# Side-chain replacements in a nanobody against a RAMA domain-containing protein

Target, a RAMA domain-containing protein from Alphaproteobacteria: MEAGLIKTGATLYDSRRRHTARVRSDGTLVSRDMTGSIHQIGAHVQGAPACNGWTFWHVENRGDLVPLDRLREEIRAISHA

Starting nanobody binder, numbered sequentially along its chain: EVQLVESGGGLVQPGGSLRLSCAASGRTSSTDVMAWFRQAPGQEREFVAGIILVVDSTLYADSVRGRFTNSRDNSKNTLYLQMNSLRAEDTAVYYCAAGKSFRDMLAPRGPPGVYWGQGTLVTVSS

In silico complex, binder last:
């Protein structure tokens, strides 16, 4: 995940709010004692070999969860403009 | 329905600074992004800077990166554009926009649910 897309220290959730991770300044995530990409940490918390972190992780806004992929859509719209 | 009112435009020398404001009112909960666009005479309207409201993340056109800063107040009803190191090519009418996506704002005939202000003129004269 690109640095600065989400502010440092923000908490991300899965869709069921079972797992959390915090955003680091370089766009990597930390969960418990592991640091890695949104994909690596998503796989790690699930005990899975792989994860699409863009669809797995969400930001919270006023109680609603917004997948990170929604943010990537906005970046891509501007990159093609 | 959302209403947007821009202010802060004016005449400035090259190298100078201006701060634009966009006051938003109405049903602002229906919008997910806000942006500044600009249009010079004879040119297509172009994206300048945007903000993804849920994360307060700012995006910039390459032509203004490092010179312009997008921000908003704590009430989250006013979007600011701090324009530094202004150049003659920055001369344009600046518009504030709000909607669900930047893609909608970029469409030639924007879909319903994109709101625009009336614009504020910025003139950078040598």
């Amino acid at each position: 995940m690109e640095a600065g897309l989400i502010k440092t220290g923000a908490t991300l959730y899965d869709s069921r709010r079972r797992h959390t991770a915090r955003v680091r300044s370089d766009g990597t995530l930390v969960s418990r004692d592991m640091t890695g990409s949104i994909h690596q940490i998503g796989a790690h918390v699930q005990g899975a070999p792989a994860c699409n972190g863009w669809t797995f992780w969400h930001v919270e806004n006023r109680g609603d969860l917004v997948p990170l992929d929604r943010l990537r859509e906005e970046i891509r719209a501007i990159s093609h403009a | 329905e959302v209403q947007l009112v821009e202010s802060g435009g004016g005449l400035v020398q090259p190298g100078g600074s201006l701060r634009l404001s966009c006051a938003a009112s109405g049903r602002t909960s229906s919008t997910d992004v806000m942006a500044w666009f600009r249009q010079a005479p004879g040119q297509e309207r172009e994206f300048v800077a945007g903000i993804i409201l849920v994360v307060d993340s700012t995006l910039y056109a390459d032509s203004v990166r490092g010179r312009f800063t997008n921000s908003r107040d704590n009430s989250k009803n006013t979007l600011y554009l701090q324009m530094n190191s202004l150049r003659a090519e920055d001369t344009a009418v600046y518009y504030c926009a709000a909607g669900k996506s930047f893609r909608d704002m970029l469409a030639p005939r924007g879909p319903p649910g994109v709101y625009w202000g009336q614009g504020t003129l910025v003139t950078v004269s040598s």

All structures and binding changes here are computed predictions, not measurements.

## Lys100→Glu

What does Lys100→Glu in the binder's CDR3 do to recognition of the target?

Result: Predicted recognition looks essentially the same. Both residues hydrogen-bond to target Arg70 through their backbone, which may be why reversing the charge matters so little. The starting design remains the incumbent, the best so far.

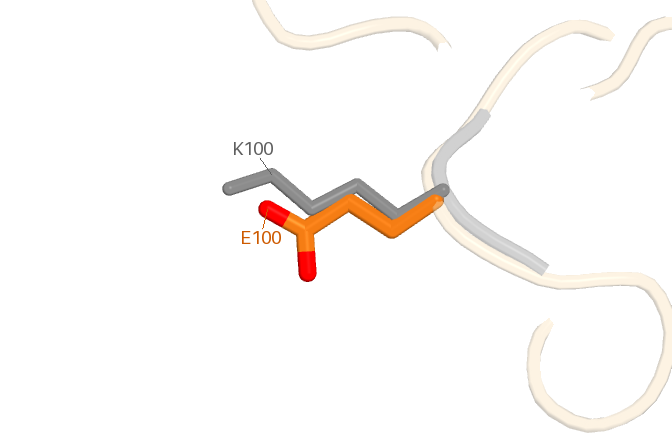
Lys100→Glu, with the old side chain gray and the new one orange; target residues, blue in close-ups, are too distant to appear here. Here and below, any dashes link polar atoms that lie close in one sampled model; the description keeps to bonds found in a majority of the models.

## Phe102→Lys

Where does the CDR3 variant Phe102→Lys land relative to the incumbent?

Result: Far below it in predicted binding. Phenylalanine rests against Glu74 and Ile78 on a target helix, and its backbone hydrogen-bonds to Glu74. The lysine variant cannot be placed reliably, so the loss of a broad nonpolar surface is only a possible explanation. Phe102 stays.

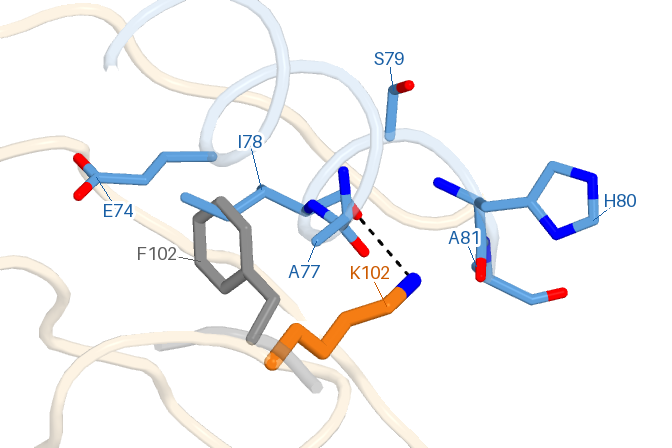
Phe102→Lys, with target residues including Glu74, Ile78 and Ala81.

## Ser57→Tyr

Does the CDR2 variant Ser57→Tyr bind less well than the incumbent?

Result: No, it is predicted to bind better. Serine touches target Leu5 and hydrogen-bonds to its backbone. Tyrosine gives up that bond but spans from the target's loop residues Gly4 and Leu5 to helical Ile75. The wider coverage probably outweighs the lost bond, and this variant becomes the incumbent.

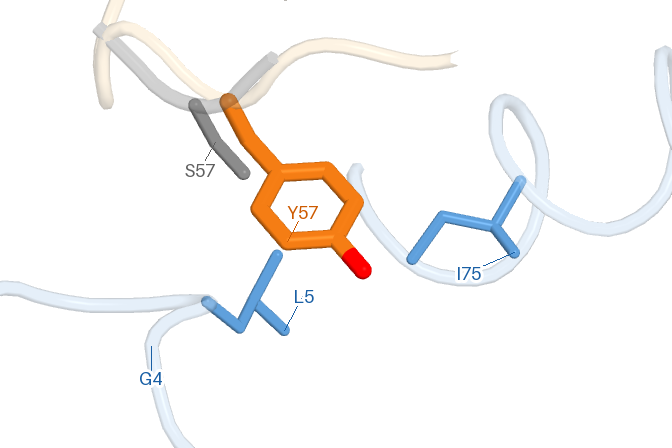
Ser57→Tyr beside target Gly4, Leu5 and Ile75.

## Phe102→Ser

How would Phe102→Ser in CDR3 change the interaction?

Result: It is predicted to weaken it greatly. Serine keeps the backbone bond to target Glu74 and the contact with target Ile78, but trades packing against Glu74 for another hydrogen bond. Binder Asp32 also gains a salt bridge to target Arg70. These polar gains apparently cannot replace the ring, and the incumbent stands.

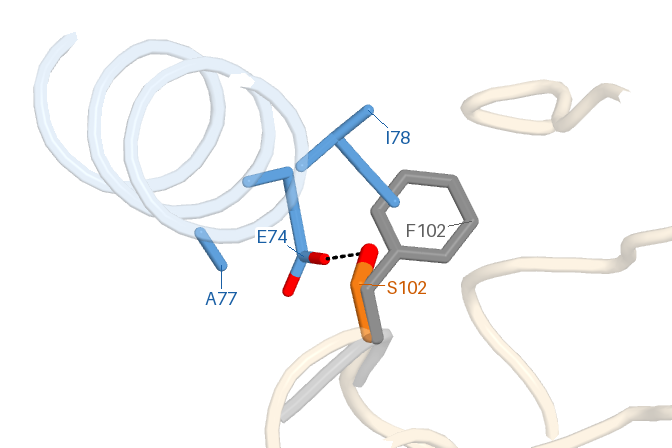
Phe102→Ser beside target Glu74, Ala77 and Ile78.

## Ser101→Asn

How does Ser101→Asn in CDR3 affect recognition?

Result: Modelled recognition is about the same. Either residue only grazes target Arg70 and Glu74, so there seems little to gain or lose. Ser101 is retained.

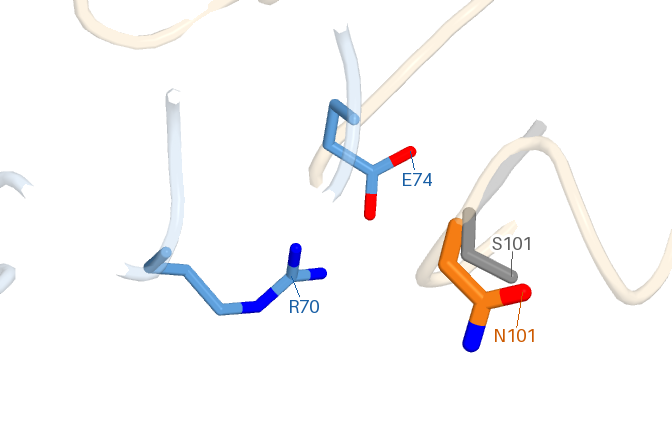
Ser101→Asn near target Arg70 and Glu74.

## Ile52→Arg

Where does the CDR2 variant Ile52→Arg stand against the incumbent?

Result: Far below it in computed binding. Isoleucine lies against target Glu74, while the arginine variant yields no dependable arrangement to inspect. A long, charged side chain may simply not fit beside this helix. Ile52 stays.

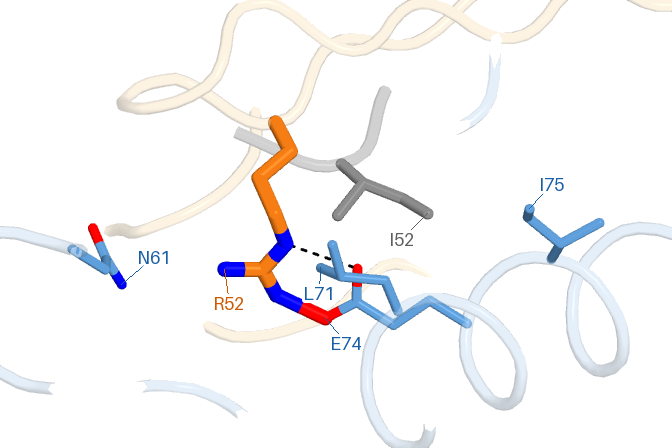
Ile52→Arg with target Asn61, Leu71, Glu74 and Ile75.

## Val54→Tyr

Is binding poorer with Val54→Tyr in CDR2?

Result: No, predicted binding improves. Valine touches Val59 and Asn61 on a target strand; tyrosine keeps these and also reaches target Val66 and Leu71, a nonpolar surface that plausibly suits a broad ring.

Elsewhere, binder Asp32 gains a hydrogen bond to target Asn61, binder Ile52 meets target Leu71, and binder Asp56 meets target Lys7. Binder Val33 leaves target Glu74, and binder Lys100 loses its bond to target Arg70. The benefit may come partly from this wider resettling. Tyr54 joins Tyr57 in the new incumbent.

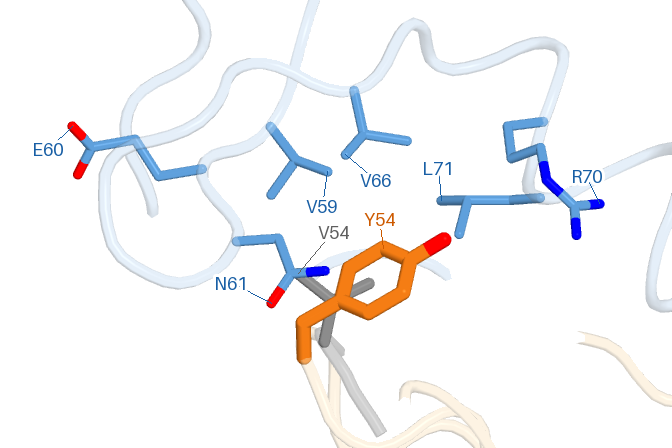
Val54→Tyr, with target residues including Val59, Asn61, Val66 and Leu71.

## Ser29→Asn

What would Ser29→Asn in CDR1 do to the interaction?

Result: It is expected to leave it much as it is. Both residues lean on target Arg62 and hydrogen-bond to it through their backbone, which likely needs no particular side chain. Binder Leu106 loses touch with target Ala81 at no evident cost. The incumbent stands.

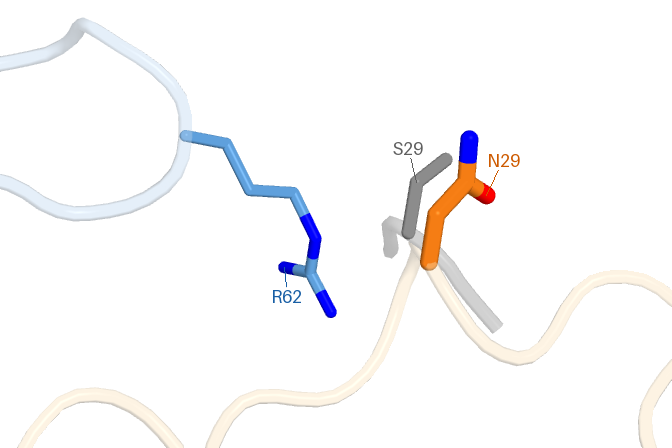
Ser29→Asn beside target Arg62.

## Tyr54→Leu

What is the effect of Tyr54→Leu in CDR2 on recognition?

Result: Predicted recognition suffers. Leucine holds target Val59, Asn61 and Val66 but misses Leu71. Binder Ile52 also leaves target Leu71, and binder Ser29 and Asp32 lose their bonds to target Arg62 and Asn61.

Binder Val33, Leu59 and Lys100 regain their starting contacts with target Glu74, Ile78 and Arg70, respectively. Tyrosine seems to support a better overall seating, and it stays.

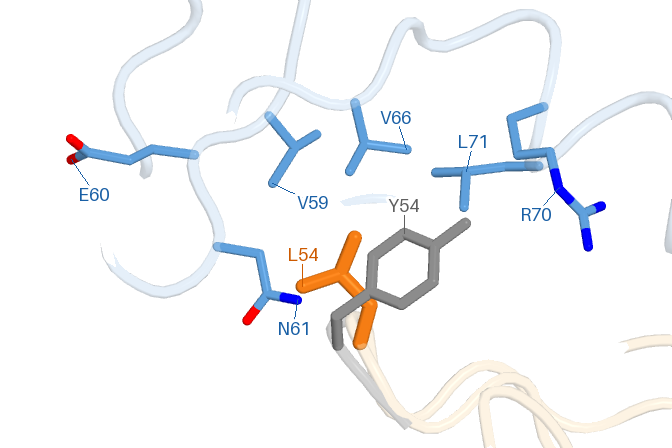
Tyr54→Leu, with target residues including Val59, Asn61, Val66 and Leu71.

## Thr28→Lys

Where does the CDR1 variant Thr28→Lys land?

Result: On par with the incumbent in predicted binding. Both residues merely brush target Arg62, so the added charge is probably too peripheral to matter. Thr28 is kept.

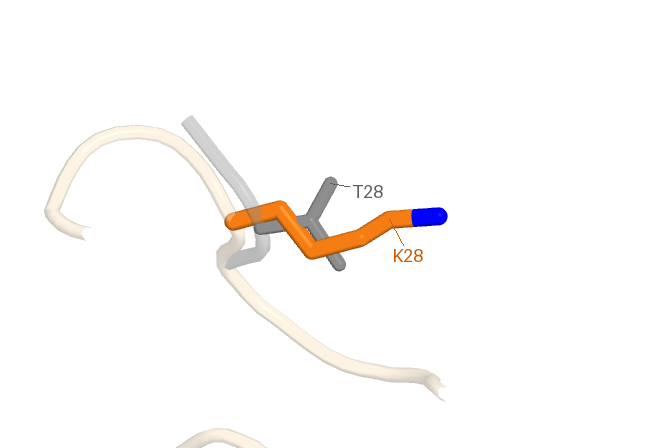
Thr28→Lys, with no target residue near enough to show.

## Leu106→Phe

Does the CDR3 variant Leu106→Phe bind less well than the incumbent?

Result: No, it is predicted to bind about as well. Phenylalanine keeps leucine's contact with target Ala81 and adds target Ile78, while binder Lys100 regains its backbone bond to target Arg70. The contacts do not explain why these additions bring no benefit. Leu106 stays.

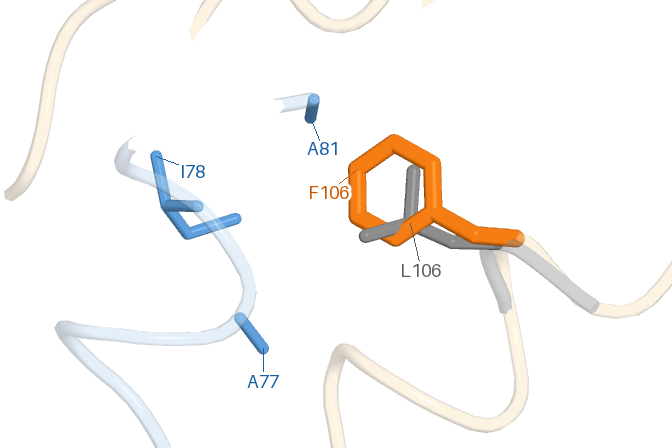
Leu106→Phe beside target Ala77, Ile78 and Ala81.

## Asp56→Ala

How would Asp56→Ala in CDR2 alter the interaction?

Result: Its computed strength hardly changes. Aspartate lies against target Lys7 and forms a salt bridge with it, whereas alanine makes no lasting contact. The ion pair may barely repay the cost of shedding water. The incumbent keeps Asp56.

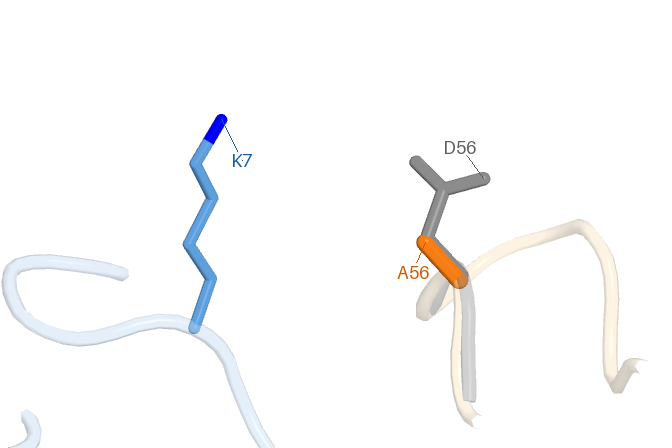
Asp56→Ala near target Lys7.

## Tyr54→Met

How does recognition respond to Tyr54→Met in CDR2?

Result: It is predicted to suffer. Methionine reaches the same target residues as tyrosine, including Leu71. However, binder Asp32 loses its bond to target Asn61, and binder Ile52 and Val55 leave target Leu71 and Val59, respectively. The starting contacts of binder Val33 and Lys100 return.

Valine, leucine and methionine all lack those Asp32 and Ile52 interactions, suggesting that tyrosine's rigid ring helps position its neighbours. Tyr54 stays.

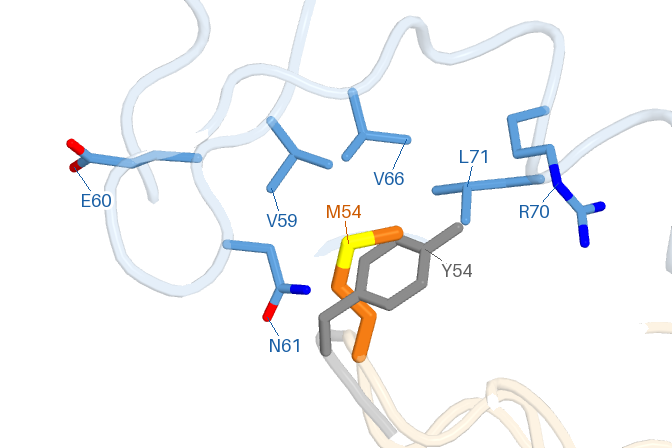
Tyr54→Met, with target residues including Val59, Asn61, Val66 and Leu71.

## Phe102→His

Where does the CDR3 variant Phe102→His sit relative to the incumbent?

Result: Below it in predicted binding. Histidine preserves phenylalanine's contacts with target Glu74 and Ile78 and adds a hydrogen bond to Glu74. The setback is milder than with lysine or serine, suggesting that a ring helps but a larger, less polar one fits better. Phe102 remains.

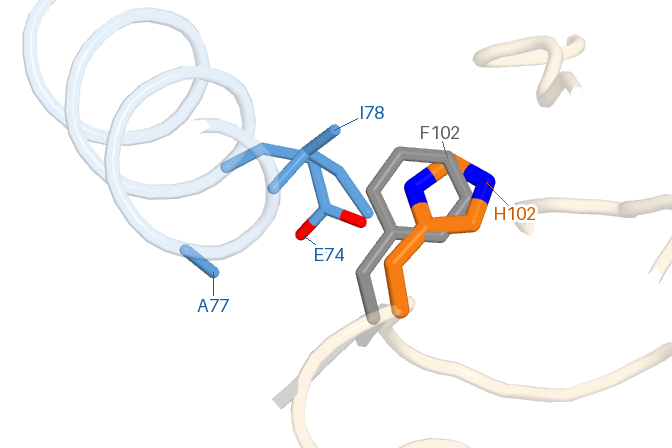
Phe102→His beside target Glu74, Ala77 and Ile78.

## Leu106→Met

Is binding weaker with Leu106→Met in CDR3?

Result: No, modelled binding is about equal. Methionine touches target Ala81 as leucine does, and binder Leu59 picks up target Ile78. The position appears to accept various nonpolar shapes. The incumbent is unchanged.

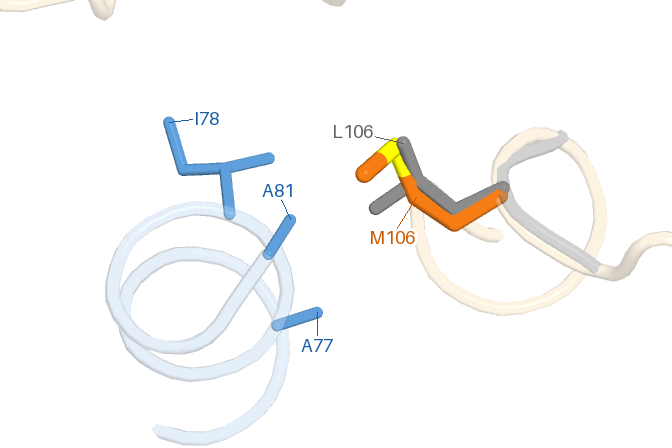
Leu106→Met beside target Ala77, Ile78 and Ala81.

## Tyr57→Glu

How would Tyr57→Glu in CDR2 change the interaction?

Result: It is expected to weaken it. Glutamate retains target Leu5 but loses Gly4 and Ile75, and a regained contact between binder Leu59 and target Ile78 does not compensate. Like serine, glutamate fails to bridge loop and helix, which probably explains tyrosine's advantage. Tyr57 stays.

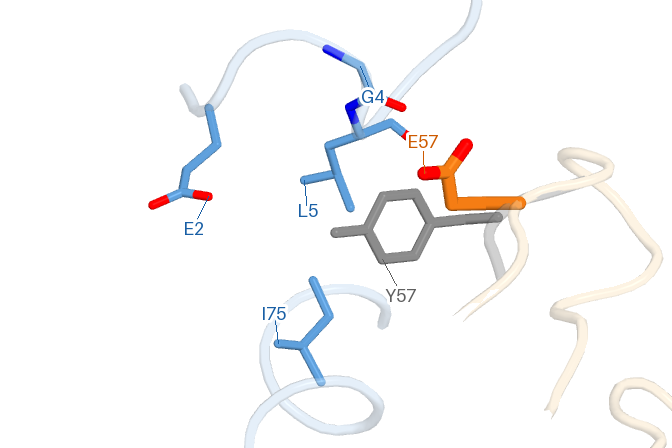
Tyr57→Glu with target Glu2, Gly4, Leu5 and Ile75.

## Asp56→Leu

What does Asp56→Leu in CDR2 mean for recognition?

Result: Computed recognition looks essentially the same. Leucine gives up the packing and salt bridge with target Lys7 and finds no stable partner. As with alanine, the bridge appears dispensable. The replacement is not carried forward.

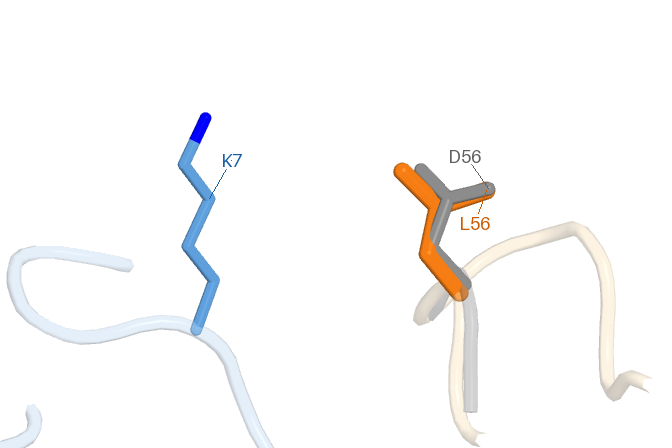
Asp56→Leu near target Lys7.

## Val55→Met

Where does the CDR2 variant Val55→Met land against the incumbent?

Result: Far below it in predicted binding. Both residues contact target Ile6, Val59 and Leu71, so the contacts alone do not explain the drop. This nonpolar cluster may have room for compact valine but not for a longer chain. Val55 is retained.

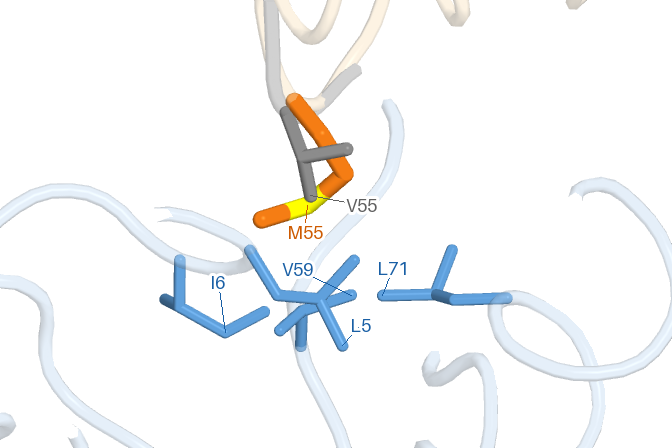
Val55→Met among target Leu5, Ile6, Val59 and Leu71.

## Ser29→Trp

Does the CDR1 variant Ser29→Trp bind less well than the incumbent?

Result: No, it is predicted to do about as well. Tryptophan keeps serine's backbone bond and packing with target Arg62. As with asparagine, side-chain size seems unimportant here. Ser29 stays.

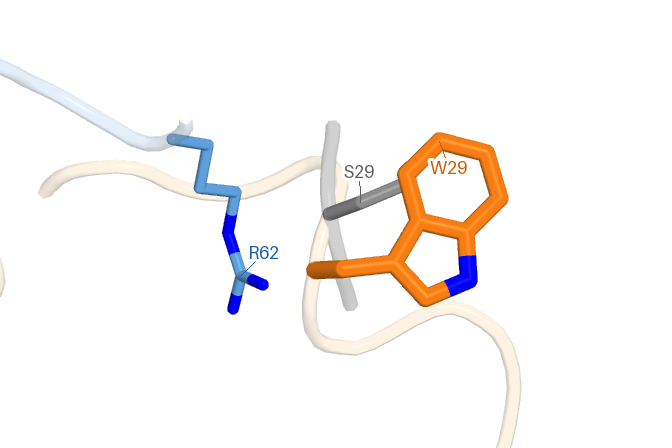
Ser29→Trp beside target Arg62.

## The final design and what the target wants

The best design combines Ser57→Tyr and Val54→Tyr. It is predicted to bind far better than the start, with a confidently modelled interface.

Final sequence: EVQLVESGGGLVQPGGSLRLSCAASGRTSSTDVMAWFRQAPGQEREFVAGIILYVDYTLYADSVRGRFTNSRDNSKNTLYLQMNSLRAEDTAVYYCAAGKSFRDMLAPRGPPGVYWGQGTLVTVSS

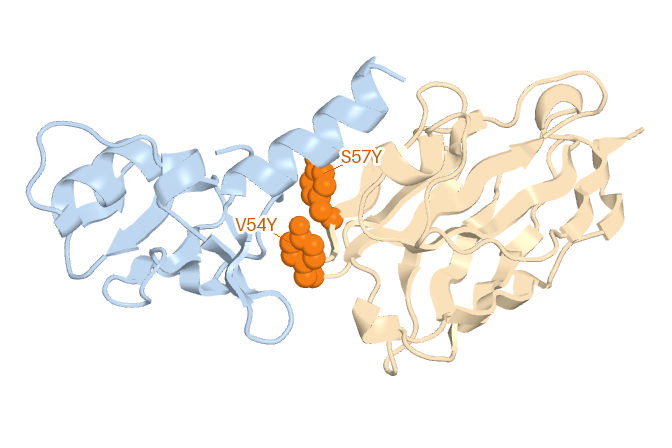
The final complex, with the target pale blue, the binder pale orange, and the Val54→Tyr and Ser57→Tyr side chains as orange spheres.

The predictions favor well-fitted aromatic and nonpolar side chains in the binder's CDR2 and CDR3. Tyrosine at 54 covers the target's strand residues and Leu71, tyrosine at 57 links target Gly4 and Leu5 to Ile75, and phenylalanine at 102 lies against target Glu74 and Ile78. They also favor keeping compact valine at 55 and isoleucine at 52.

They argue against arginine at 52, smaller nonaromatic residues at 54, methionine at 55, serine or glutamate at 57, and polar or charged residues at 102, even when these add a hydrogen bond. Binder positions 28, 29, 56, 100, 101 and 106 tolerate the replacements tried, with no predicted gain.